The target was a bacterial GIY-YIG nuclease family protein: MDRRQQAEERKRVFSQRYVYLLRCSDGSLYCGISSDPEARLKQHNYGVGAKYTRSRRPCQLVYTEGPYEYGRALSREAAVKKMTKAEKERLLDTTKNRC

The starting nanobody, numbered sequentially along its chain, was: QVQLVESGGGLVQAGGSLRLSCAASGSIANYNSAGWYRQAPGKQRELVAAIFKEGKTAYADSVKGRFTISRDNAKNTVYLQMNSLKPGDTAVYYCNLVRIPRGRTLLYWGQGTQVTVSS

Every structure and change in binding described here came from a computational model, and none was measured.

## Step 1: A58T and L107N

Together, A58T and L107N sharply reduced predicted binding. In the starting nanobody, Ala58 of CDR2 had rested against target Pro58, while Leu107 of CDR3 had only grazed target Leu92. The variant could not be placed reliably on the target, so there were no new contacts to explain the loss.

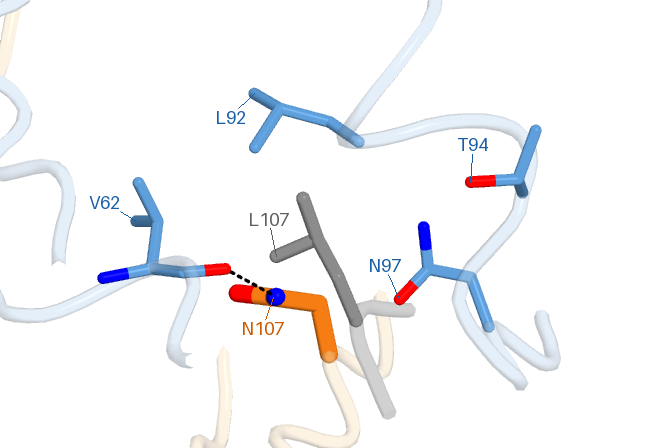
L107N is shown near target Val62, Leu92 and Thr94, with the old side chain gray, the new one orange and target residues blue. Here and below, any dashes link polar atoms that lie close in one sampled model; some don't hold up in repeat predictions, and the text doesn't count them.

## Step 2: V98L and T105L

The CDR3 edits V98L and T105L were strongly disfavored by the calculation. Binder Val98 had lain against target Gln60 and Val62. Binder Thr105 had contacted target Val62 and Tyr63 and hydrogen-bonded to the Thr64 backbone. No dependable pose emerged, perhaps because leucine is bulkier than either residue and lacks threonine's hydroxyl.

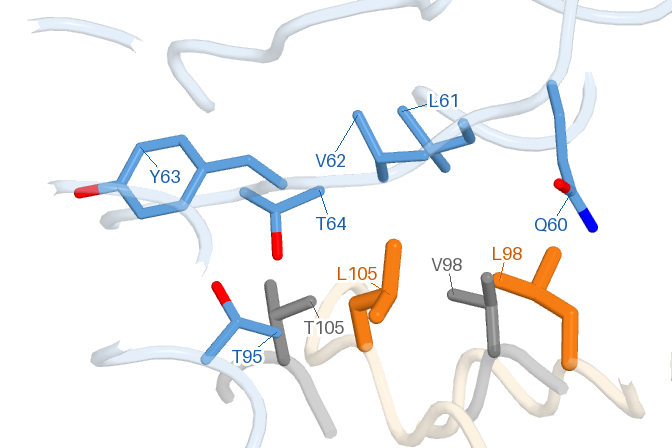
V98L and T105L are shown with target Gln60 through Thr64 and Thr95.

## Step 3: N96W and L106S

Next came N96W and L106S, also in CDR3, which were predicted to be highly deleterious. Binder Asn96 had hydrogen-bonded to target Gln60, and binder Leu106 had brushed target Asn97. The new complex was too uncertain to read. A large indole may fit poorly where a small amide made a polar contact, though neither edit was tested alone.

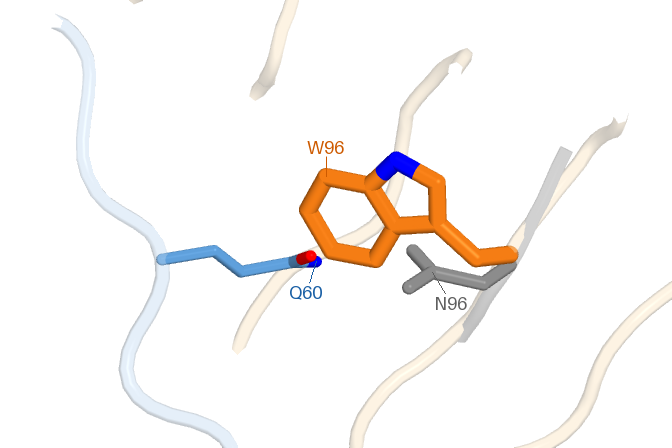
N96W is shown beside target Gln60, with the variant laid onto the earlier pose.

## Step 4: N32H and G103I

Predicted binding was reduced by N32H in CDR1 with G103I in CDR3. Histidine kept the hydrogen bond and packing that asparagine had made with target Glu38. Isoleucine had no lasting contact, whereas glycine's backbone had bonded to target Thr64. Binder Leu107 gained a backbone hydrogen bond with target Thr95, so the contacts gave no clear reason for the decline.

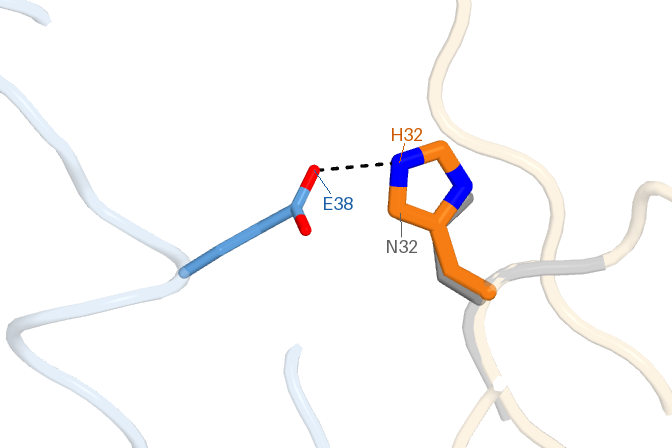
N32H is shown next to target Glu38.

## Step 5: G35L and V98R

Combining G35L in CDR1 with V98R in CDR3 was predicted to diminish binding greatly. Binder Gly35 had sat just within reach of target Gln60, and binder Val98 had packed against both that glutamine and target Val62. The variant had no trustworthy pose. Two larger side chains, one of them charged, may have crowded this patch.

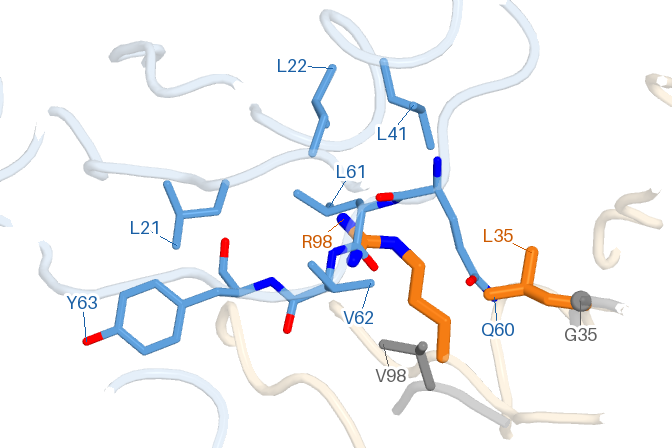
G35L and V98R are overlaid on the earlier pose near target Leu41 and Gln60 through Tyr63.

## Step 6: F52N and G103Y

The calculation disfavored F52N in CDR2 paired with G103Y in CDR3. Phenylalanine had leaned on target Leu41, but the shorter asparagine only skimmed target Lys42. Tyrosine exchanged glycine's backbone bond to target Thr64 for a glancing contact with target Gly66. Binder Ala58 picked up packing against target Asn45, which apparently did not make up for the other changes.

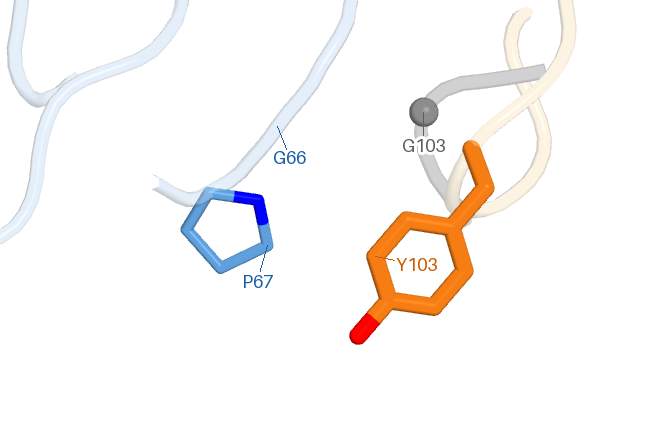
G103Y is shown near target Gly66 and Pro67, with the old binder laid onto the new pose.

## Step 7: A34E and V98I

With A34E in CDR1 and V98I in CDR3, predicted binding was essentially unchanged. Glutamate, like alanine, hardly reached target Gln60. Isoleucine preserved valine's packing against target Gln60 and Val62, plausibly because both are hydrophobic and beta-branched.

Elsewhere, gains and losses seemed to cancel. Target Glu38 gained a salt bridge to binder Lys53 and packed against binder Ile100 instead of Asn32, while binder Leu47 and Ile100 lost packing with target Gln60 and Thr64, respectively. The edits were not kept.

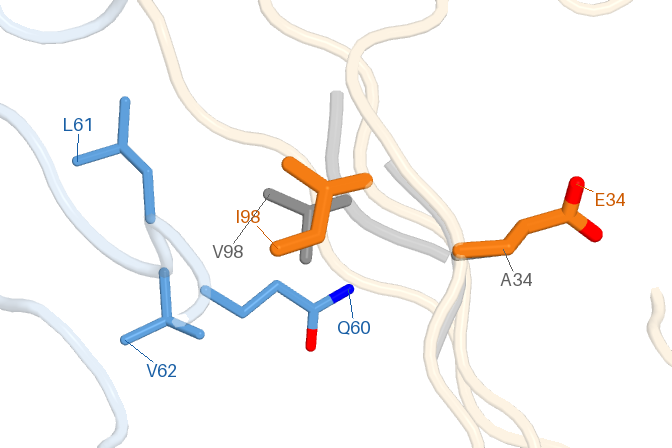
A34E and V98I are shown with target Gln60, Leu61 and Val62.

## Step 8: G35E and R104K

G35E in CDR1 and R104K in CDR3 were predicted to be severely deleterious. Both original residues had made only marginal contacts, glycine with target Gln60 and arginine with target Thr64 and Cys99. No reliable complex was obtained. Since lysine conserves the positive charge, adding bulk and charge at binder position 35 seemed the likelier cause, although that was not isolated.

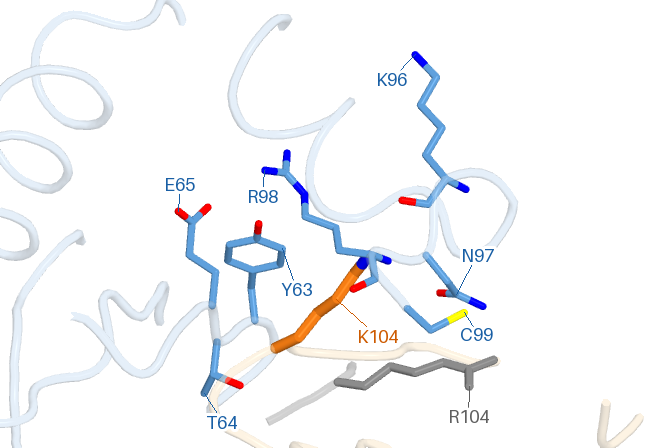
R104K is overlaid on the earlier pose near target Thr64, Glu65 and Cys99.

## Step 9: G35L and N96S

A large reduction in predicted binding followed G35L in CDR1 with N96S in CDR3. Glycine had lightly touched target Gln60, and asparagine had hydrogen-bonded to it. The variant's position was uncertain, but leucine could have obstructed that glutamine, and serine may have been too short to reach it.

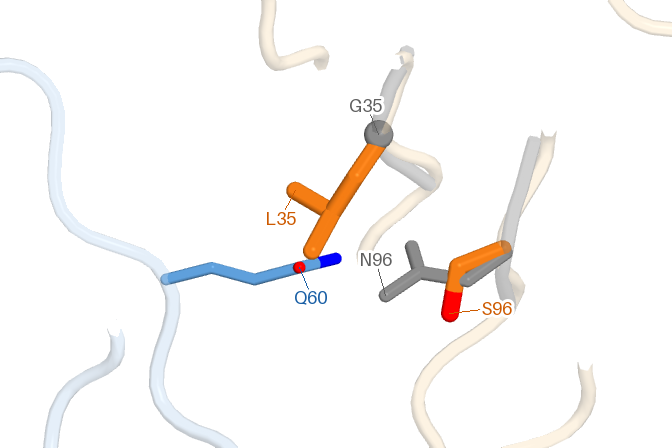
G35L and N96S are shown around target Gln60, superimposed on the earlier pose.

## Step 10: G35H and N96S

Pairing G35H with N96S was heavily disfavored by the calculation. Again the edits replaced the glycine and hydrogen-bonding asparagine beside target Gln60, and again no credible pose resulted. Hydrophobic, acidic and aromatic replacements for binder Gly35 had all fared alike, suggesting a shortage of space, though each came with another edit. The starting nanobody remained the best design so far.

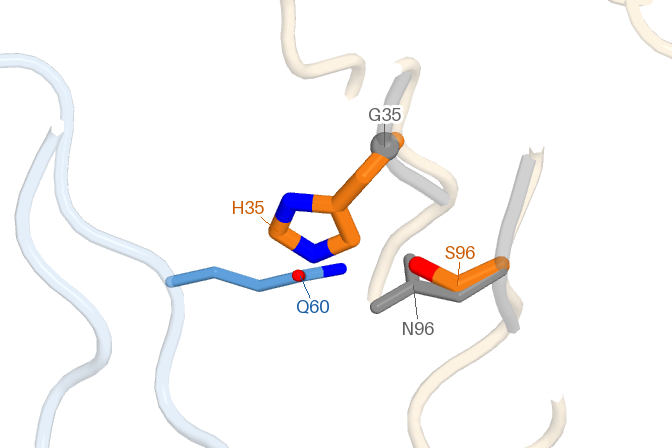
G35H and N96S are placed on the earlier pose beside target Gln60.

## Step 11: F52Q and K56S

Two CDR2 edits, F52Q and K56S, were predicted to boost binding. Glutamine retained only a trace of phenylalanine's contact with target Leu41. Serine brushed target Lys42, whereas the lysine it replaced had no steady partner. Binder Glu54 gained a salt bridge to target Lys42, and binder Ala58 settled against target Asn45. Binder Asn32 lost its packing with target Glu38, and binder Gly103 its bond to target Thr64.

Removing a positive charge near target Lys42 may have helped the salt bridge form. Both edits were carried forward into the best design so far.

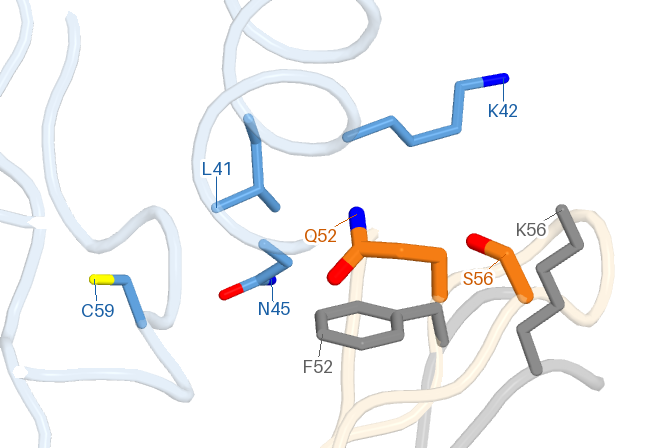
F52Q and K56S are shown with target Leu41, Lys42 and Asn45.

## Step 12: Y59W and T105R

Adding Y59W in CDR2 and T105R in CDR3 reduced predicted binding. Tryptophan lost tyrosine's faint contact with target Pro58. Threonine had packed against target Val62 and Tyr63 and bonded to the target backbone. Arginine instead contacted target Tyr18, Pro37, Glu38 and Thr64, with salt bridges to Asp36 and Glu38. Those attractive charge pairs came with a different pose, which may have suited the rest of the nanobody less well.

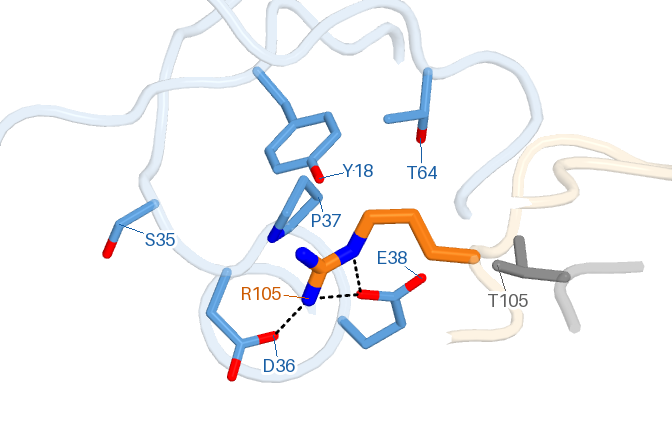
T105R is shown near target Tyr18, Asp36 and Glu38, with the old binder laid onto the new pose.

## Step 13: N96Q and L107P

Predicted binding was greatly reduced by the CDR3 pair N96Q and L107P. Asparagine had supplied a hydrogen bond to target Gln60, and leucine had skirted target Thr94 and Thr95. The variant could not be positioned with confidence. Glutamine's extra length may have misplaced the amide, or proline may have distorted the loop.

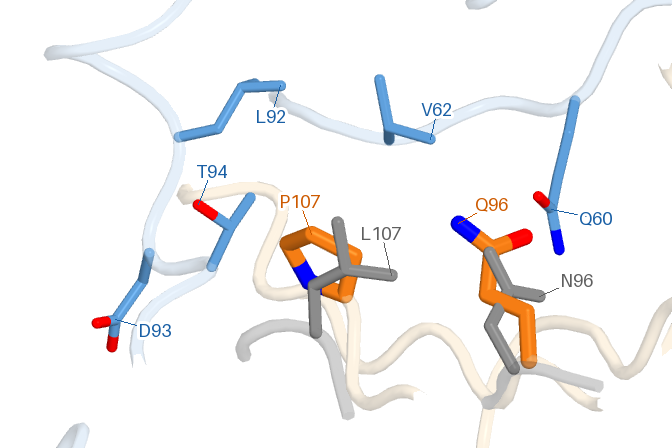
N96Q and L107P are superimposed on the earlier pose near target Gln60, Val62 and Thr94.

## Step 14: A50M and I100L

A50M in CDR2 and I100L in CDR3 were predicted to be beneficial. Alanine had scarcely reached target Cys59, but the longer methionine packed against target Leu41 and Gln60, plausibly filling unused space. Leucine kept isoleucine's contact with target Leu61 and traded target Thr64 for Val62. Binder Gln52 also gained a hydrogen bond to target Glu38 and packing against Lys42, while binder Thr105 lost packing with target Tyr63. Both edits joined the best design so far.

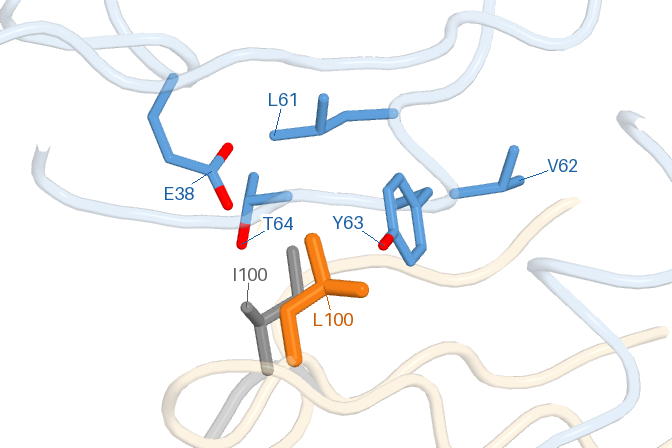
I100L is shown with target Glu38 and Leu61 through Thr64.

## Step 15: G103Y and R104G

The neighboring CDR3 edits G103Y and R104G were predicted to be roughly neutral. Binder Gly103 had grazed target Thr64, whereas tyrosine made a backbone hydrogen bond to target Arg98. Binder position 104 made only light contacts before and after. Binder Leu107 and Tyr108 engaged target Thr94, but binder Glu54 lost packing with target Lys42, and binder Thr105 lost a backbone bond to target Thr95. The exchange appeared even, and the edits were dropped.

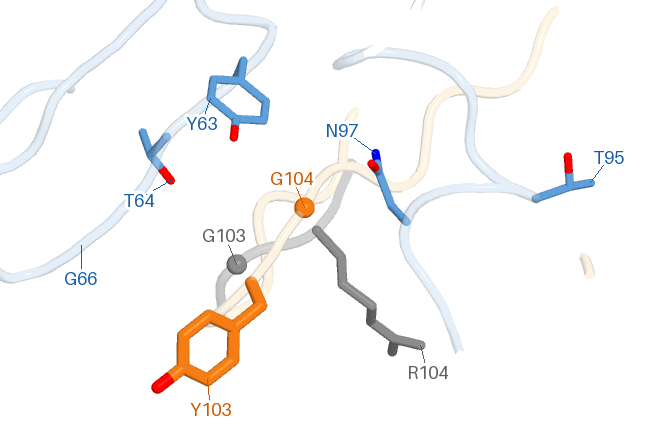
G103Y and R104G are shown near target Tyr63, Thr64 and Asn97.

## Step 16: S56T and L100I

S56T in CDR2, with the CDR3 reversion L100I, was predicted to diminish binding. Threonine pressed against target Lys42, which serine had merely brushed, and binder Glu54 lost its packing there. Isoleucine added target Tyr63 and Thr64 to leucine's contacts with Leu61 and Val62. Threonine may have disturbed the neighboring charge pair, but its effect could not be separated from the reversion.

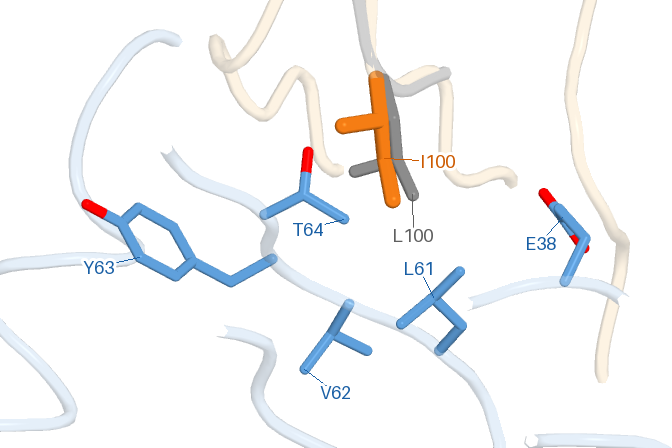
L100I is shown beside target Glu38 and Leu61 through Thr64.

## The resulting design and its lessons

The best design overall came from step 14 and carried A50M, F52Q, K56S and I100L. Its predicted binding was greatly improved over the start, and its interface was modelled with confidence.

Its sequence was: QVQLVESGGGLVQAGGSLRLSCAASGSIANYNSAGWYRQAPGKQRELVAMIQKEGSTAYADSVKGRFTISRDNAKNTVYLQMNSLKPGDTAVYYCNLVRLPRGRTLLYWGQGTQVTVSS

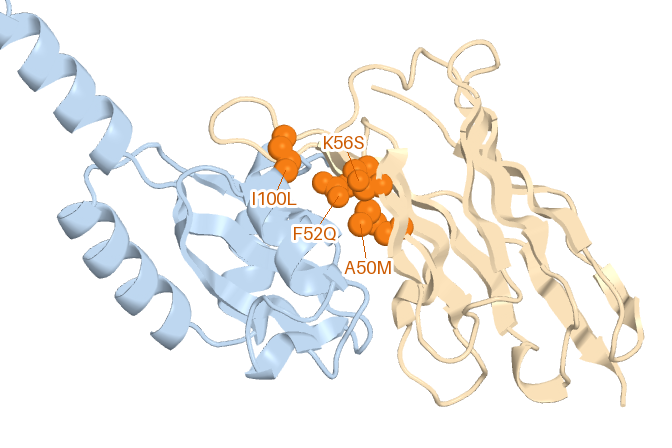
The final complex is shown with the target pale blue, the binder pale orange and the side chains that differ from the start as orange spheres.

So what did this target want? The predictions favored a binder built around the target strand from Gln60 to Thr64. Binder Ser33, Tyr37 and Asn96 offered hydrogen bonds to target Gln60, while the medium-sized hydrophobic residues Met50, Val98 and Leu100 covered target Leu41 and Gln60 through Val62. The binder's framework Leu47 packed against target Pro58 through Gln60 and paired its backbone with target Ser25. The small, polar binder Thr105 hydrogen-bonded to target Val62 and Thr95, and binder Leu106 rested against the latter.

At the target helix, the calculation favored polar partners: binder Asn32 and Gln52 for target Glu38, and the acidic binder Glu54 for target Lys42. Small residues sat alongside, with binder Ser56 near that lysine and binder Ala58 against target Asn45.

Because edits always came in pairs, the cautions remained inferences. The predictions argued against enlarging binder Gly35, replacing Asn96 or Thr105, or moving away from a beta-branched hydrophobic residue at position 98. They also disfavored some variants that gained contacts while shifting the pose or displacing an existing partner.